Q: The target is a bacterial polymerase beta nucleotidyltransferase domain-containing protein: MNKIIYLISTHINIFELFTEVYIFGSIVKNSEFPNDIDLLLVYEEYTKEIENEKNIIDEFLATLFKLEIDITLLSEKELMQTNFLEKISFNYQKLK

The starting nanobody, numbered sequentially along its chain: QVQLQESGGGLVQAGGSLRLSCAASGSTISTANVGWYRQAPGKQREFVAISAISGIKYAGSVKGRFTISRDNAKNTVYLQMNSLEPEDTAVYYCNVAANMSAYWGQGTQVTVSA

Predicted structure:
Amino acid sequence: MNKIIYLISTHINIFELFTEVYIFGSIVKNSEFPNDIDLLLVYEEYTKEIENEKNIIDEFLATLFKLEIDITLLSEKELMQTNFLEKISFNYQKLK
Amino acid sequence: QVQLQESGGGLVQAGGSLRLSCAASGSTISTANVGWYRQAPGKQREFVAISAISGIKYAGSVKGRFTISRDNAKNTVYLQMNSLEPEDTAVYYCNVAANMSAYWGQGTQVTVSA
């Protein structure tokens, strides 16, 4: 198991307000030495709480990994409408 | 190496309070994520509270009853637990996470009797 994915999974509950969590990008394609961490966080309704949680998660992950953290936020509706997962060629791992 | 030592657990009646402490040595906590997790018998370890450097997050089941804090000068993390319920019975683990590493204490037992 990739150490970055393992450590995120150990702390998976930091994402409790999000209905789905995906990791994608270089870590999924080539896990040996990623330069950044790309996450997709899916929420039901956009709220100030979601915005605050994204900021806490960003800080938490940046402290844990010391890598560039790239977080994409989509609602469940936007996930379907944009075909985001298809656009990344289904090169992801679903964490939640 | 980082070492974490929890203390403050014990037996308490429902409605009571406890304060857990986690003394860290071998590295400073001022620039790390800190947190508390718990594991009841036969269940998976679950998140209780985390403190990033500026943000704090609680599990929904403890929000309003528990408070995480840290004292950087003492290199110590605290969990103040109020209004305890039997469902809070678990081994509580301190966590410190930074720089591709996560460290865990050995745990302290909290038992809440009805």

A: All structures and binding effects here are model predictions, not experimental findings.

Q: How does I50D/A98L rate as a modification?

A: Very harmful, the predictions say, leaving no reliable pose. In CDR2, Ile50 rests against the target's Ile14 and Phe60, a hydrophobic patch that probably suits aspartate poorly. Ala98 in CDR3 only grazes the target, though leucine there could share the blame.

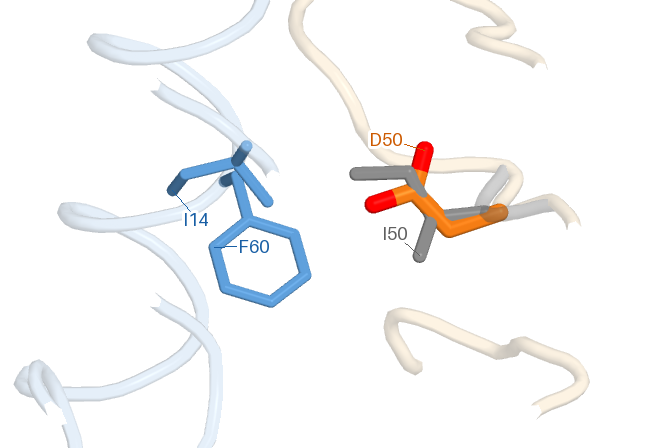
I50D on the parent's pose near Ile14 and Phe60, with the old side chain gray, the new orange and target residues blue. These views use one predicted model apiece and draw its polar contacts as dashes; only those that persist from model to model count as bonds in the text.

Q: What is the verdict on G55Q/N99G: tighter, looser or the same?

A: Much looser, as modelled, with no dependable placement. The parent's Gly55 backbone hydrogen-bonds to the target's Glu59, while Asn99 in CDR3 pairs backbones with the target's Thr63 and Leu64. A flexible glycine might loosen that pairing.

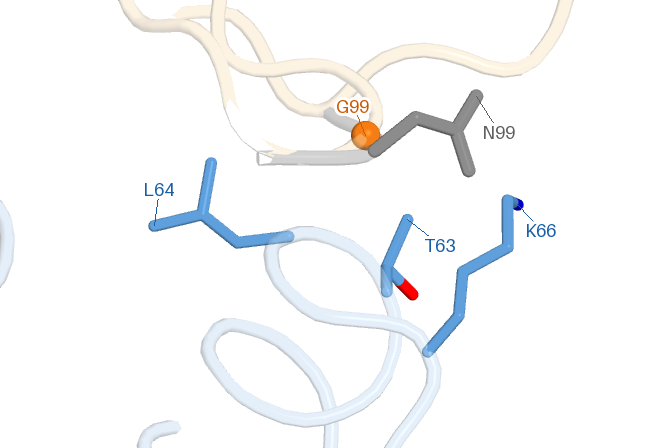
N99G with target Thr63, Leu64 and Lys66.

Q: Does M100V/S101K make the binder stickier?

A: No, far less sticky in prediction, and its position becomes uncertain. Met100 in CDR3 nestles among the target's Lys3, Ile4 and Phe65, which shorter valine may not reach. Replacing the lightly engaged Ser101 with lysine could also repel Lys3.

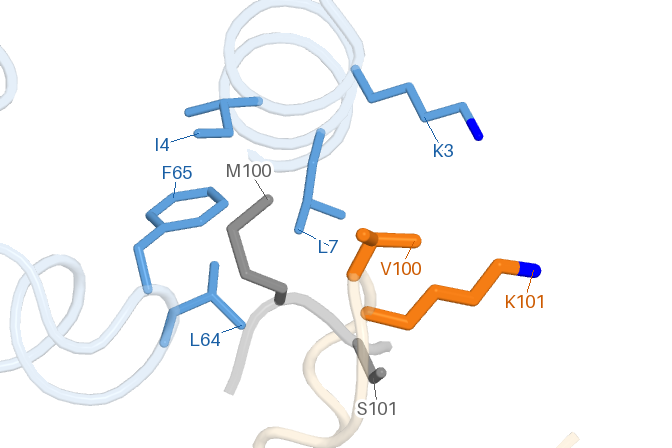
M100V/S101K with target Lys3, Ile4, Leu64 and Phe65.

Q: Is G55D/A102D a better, worse or equivalent binder?

A: A much worse one, computationally, without a trustworthy pose. Ala102 in CDR3 only brushes the target's Leu7 and His11. Gly55 lies beside the target's Glu59, where aspartate would plausibly be repelled, though this round cannot separate the replacements.

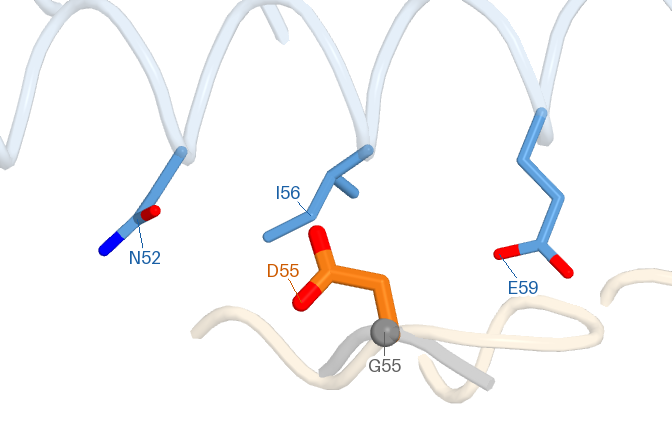
G55D on the parent's pose near target Ile56 and Glu59.

Q: Should Y58H/A102P count as a gain of binding?

A: No, a large loss is predicted, with no settled pose. Tyr58 in CDR2 skims the target's Glu16, and Ala102 is similarly peripheral, so contacts explain little. Proline may distort CDR3.

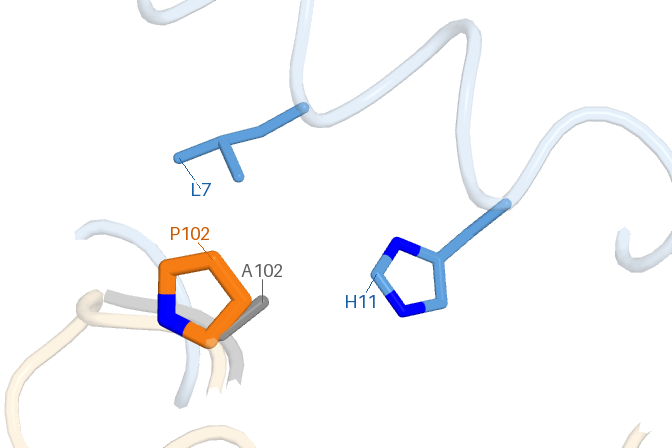
A102P on the parent's pose near target Leu7 and His11.

Q: How would you rate S101H/A102D?

A: Beneficial, most likely, and it becomes the parent. His101 stays marginal, but Asp102 now lies against the target's Leu7 and His11 and hydrogen-bonds to the histidine, which framework Trp104 also contacts. That bond may drive the gain, although His101 could contribute. It also casts suspicion on G55D in the earlier pairing.

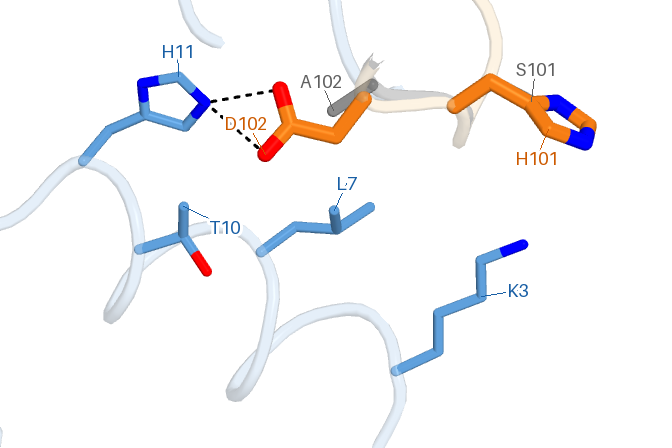
S101H/A102D with target Lys3, Leu7 and His11.

Q: Is K57N/N95Y tighter, looser or unchanged?

A: Far looser, by prediction. Lys57 in CDR2 forms salt bridges with the target's Glu16 and Glu53, which neutral asparagine cannot, and tyrosine adds bulk at the base of CDR3, near the target's His11. The binder docks differently, with Asn57 meeting the target's Phe90 and Tyr95 its Ser89 and Asn91.

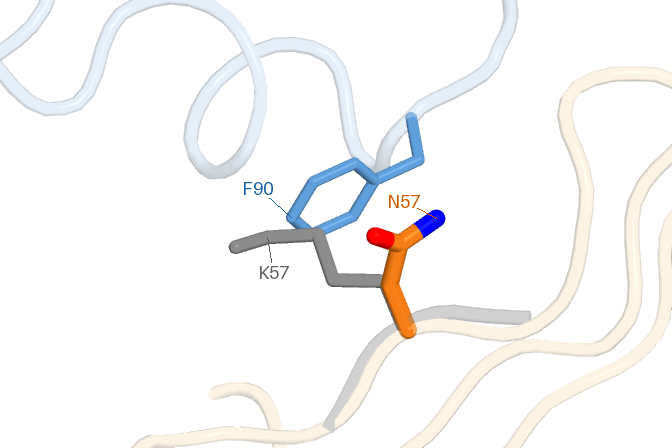
K57N near target Phe90, with the parent laid onto the variant's pose.

Q: Is the binder stickier with N33L/N99Y?

A: No, it is expected to be much less sticky. In CDR1, Leu33 stays against the target but lacks Asn33's hydrogen bond to the Phe60 backbone. Tyr99 leans on the target's Phe65 and Lys66 and abandons the backbone pairing. Hydrophobic contact seems a poor substitute for these bonds.

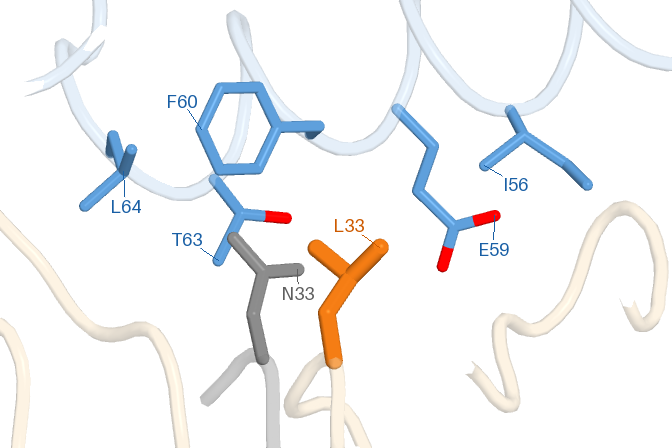
N33L with target Glu59, Phe60 and Thr63.

Q: How do you evaluate A52L/N99D?

A: A better binder in the model, and the new parent. In CDR2, Leu52 extends alanine's contact with the target's Glu59 to its Ile56 and Phe60, although the binder's Ile50 loses touch with Phe60. Asp99 keeps the backbone pairing and adds a salt bridge to the target's Lys66. Fuller packing and complementary charge may both help.

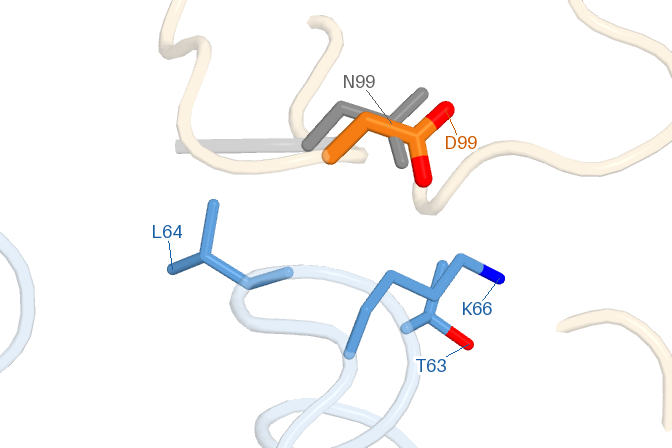
N99D with target Thr63, Leu64 and Lys66.

Q: Is I50P/S54Y a gain-of-binding variant?

A: No, predicted binding falls sharply. Pro50 gives up isoleucine's contact with the target's Ile14. In CDR2, Tyr54 keeps the backbone bond to the target's Glu59 but loses serine's side-chain bond. Framework contacts with His11 and Ile14 also disappear, suggesting a wider disturbance.

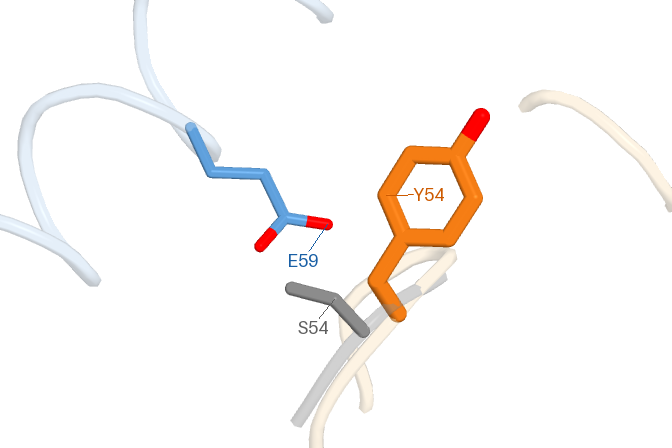
S54Y with target Glu59.

Q: What rating does V34A/A98D get?

A: Beneficial, as computed, so it is carried forward. Position 34 in CDR1 has no steady target contact before or after. Asp98 takes over the salt bridge to the target's Lys66 from Asp99. It may be better placed, but an exchanged bridge does not clearly explain the gain, and Ala34 could act indirectly.

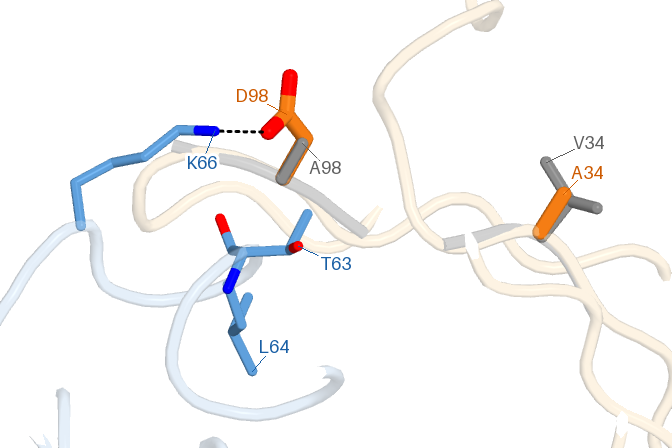
V34A/A98D with target Thr63, Leu64 and Lys66.

Q: And the verdict on S54K/G55R?

A: About the same predicted binding, so the parent stays. Lys54 loses serine's side-chain bond to the target's Glu59, while Arg55 forms a salt bridge with that glutamate and touches the target's Asn55 and Ile56. The changes may offset each other.

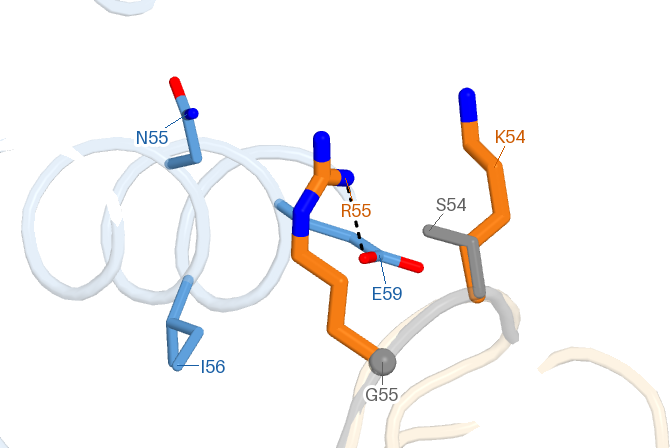
S54K/G55R with target Asn55, Ile56 and Glu59.

Q: Does I53K/H101E add stickiness?

A: No, it is modelled as about equally sticky and is not kept. Lys53 in CDR2 retains isoleucine's backbone bond to the target's Glu59. Glu101 gains a salt bridge to the target's Lys3, perhaps too exposed to water to matter much.

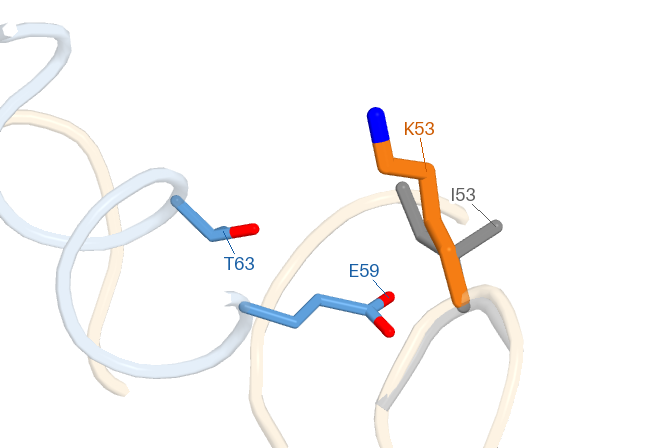
I53K with target Glu59 and Thr63.

Q: Is I50T/D99R better, worse or equivalent?

A: Far worse, in prediction. The smaller, polar Thr50 loses the target's Ile14, as does framework Phe47. Arg99 preserves the backbone pairing but brings positive charge beside the target's Lys66. Either could be costly.

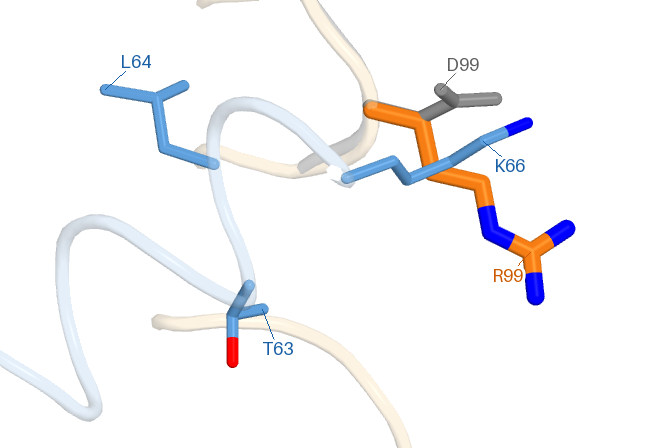
D99R with target Thr63, Leu64 and Lys66.

Q: Does N33R/S54V gain binding?

A: No, it is predicted to lose heavily, with no credible pose. Arginine may be too long for Asn33's place against the target's Phe60 and Thr63, and valine lacks the hydroxyl that Ser54 offers the target's Glu59.

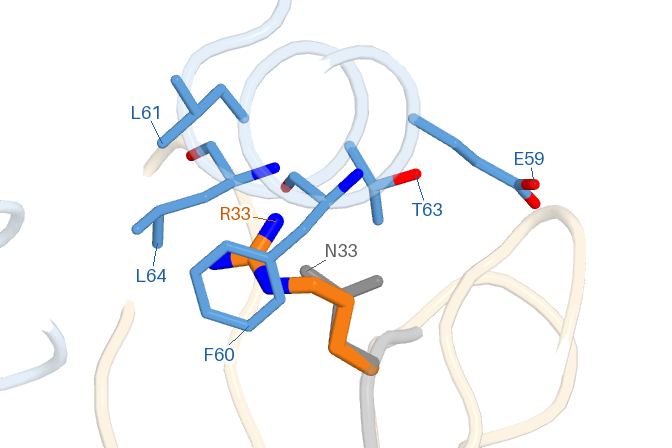
N33R on the parent's pose near target Phe60 and Thr63.

Q: How does L52W/M100F rate?

A: Very harmful, most likely. Phe100 keeps methionine's contacts. Trp52 hydrogen-bonds to the target's Glu59 but loses its Phe60, and the binder's Ile53 and Ser54 lose their backbone bonds to Glu59. Tryptophan may crowd CDR2, though phenylalanine is not cleared.

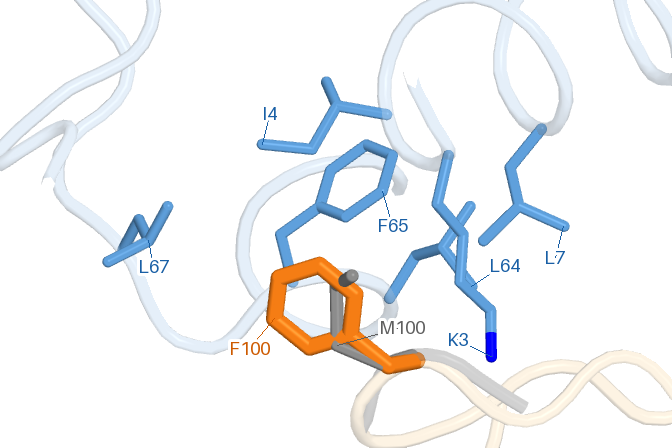
M100F with target Lys3, Ile4, Leu64 and Phe65.

Q: Tighter, looser or the same for L52G/I56M?

A: Much looser, as computed, and the docking is uncertain. Glycine removes the leucine side chain that fits against the target's Ile56, Glu59 and Phe60, the likelier cause. The binder's own Ile56, in CDR2, makes only glancing contact.

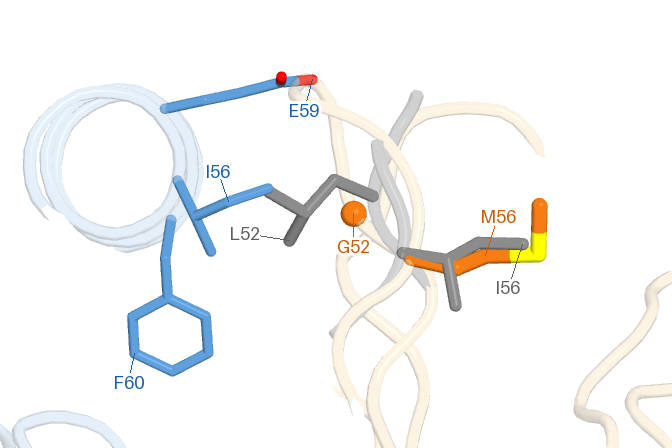
L52G/I56M on the parent's pose near target Ile56, Glu59 and Phe60.

Q: Would I56D/A97E be stickier?

A: No, far less sticky by prediction, with no convincing pose. Ala97 in CDR3 sits lightly by the target's His11, Phe60 and Leu64, where glutamate could bury a charge. Asp56 adds negative charge to a loop facing target glutamates.

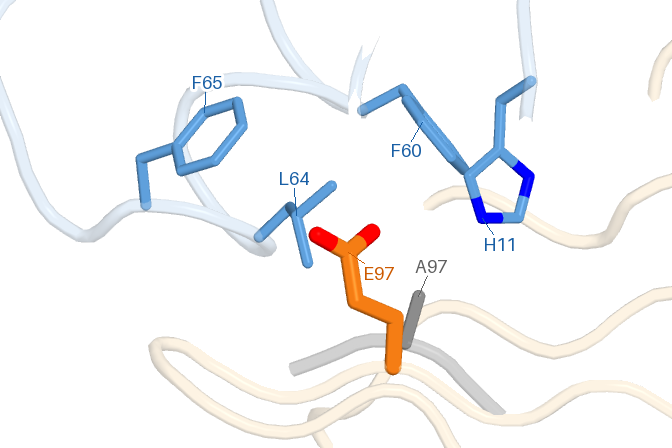
A97E on the parent's pose near target His11, Phe60 and Leu64.

Q: What is your evaluation of D99V/D102S?

A: A much worse binder, as modelled. Val99 loses the backbone pairing with the target's Thr63 and Leu64, and its backbone bonds to His11 instead. Ser102 still touches His11 but loses aspartate's hydrogen bond and the Leu7 contact. CDR3 appears to slip out of position.

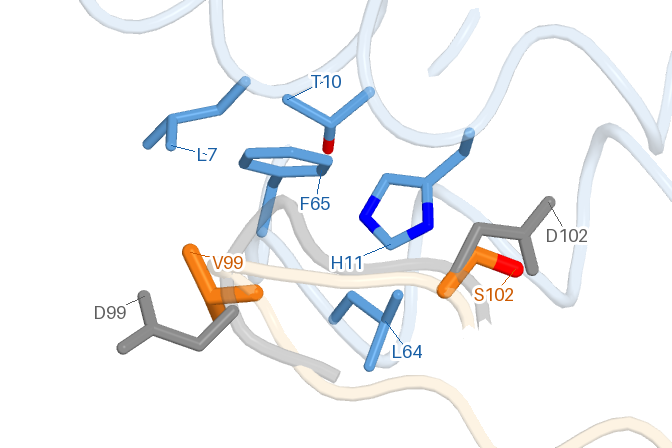
D99V/D102S near target Leu7, His11 and Leu64, with the parent laid onto the variant's pose.

Q: Which design is best overall?

A: The one carrying V34A/A52L/A98D/N99D/S101H/A102D, predicted to bind far better than the start, with a confidently modelled interface: QVQLQESGGGLVQAGGSLRLSCAASGSTISTANAGWYRQAPGKQREFVAISLISGIKYAGSVKGRFTISRDNAKNTVYLQMNSLEPEDTAVYYCNVADDMHDYWGQGTQVTVSA

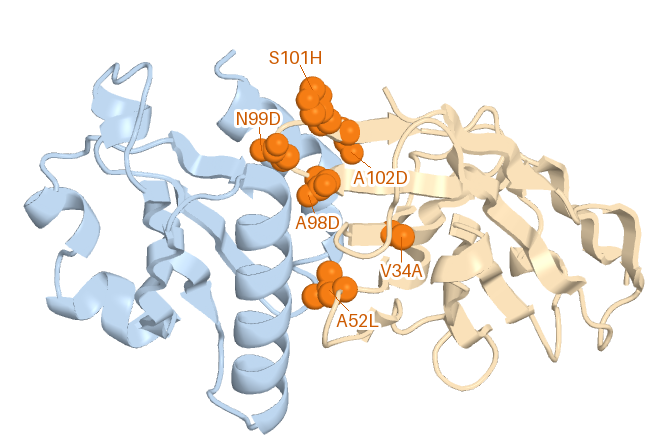
The final complex, with the target pale blue, the binder pale orange and side chains that differ from the start as orange spheres.

Q: What does this target want from a binder?

A: The predictions favor hydrophobic side chains of moderate size against its helices: Ile50 at the target's Ile14, Leu52 at its Ile56 and Phe60, and Met100 at its Ile4 and Phe65. Framework Tyr37, Phe47 and Trp104 add aromatic contact around the target's His11 to Ile14.

They also favor matched polar groups. In CDR3, that means Asp102 for the target's His11, aspartates at 98 and 99 by its Lys66, and backbone pairing from 99 and 100 to its Thr63 and Leu64. Elsewhere, Asn33 bonds to the target's Phe60 backbone, Lys57 meets its Glu16 and Glu53, and Ser54 or a nearby positive charge suits its Glu59.

They disfavor polar residues or proline at 50, glycine or tryptophan at 52, acids at 55, 56 or 97, and replacements that break the CDR3 backbone pairing. Because replacements come in pairs, each single-position preference remains an inference.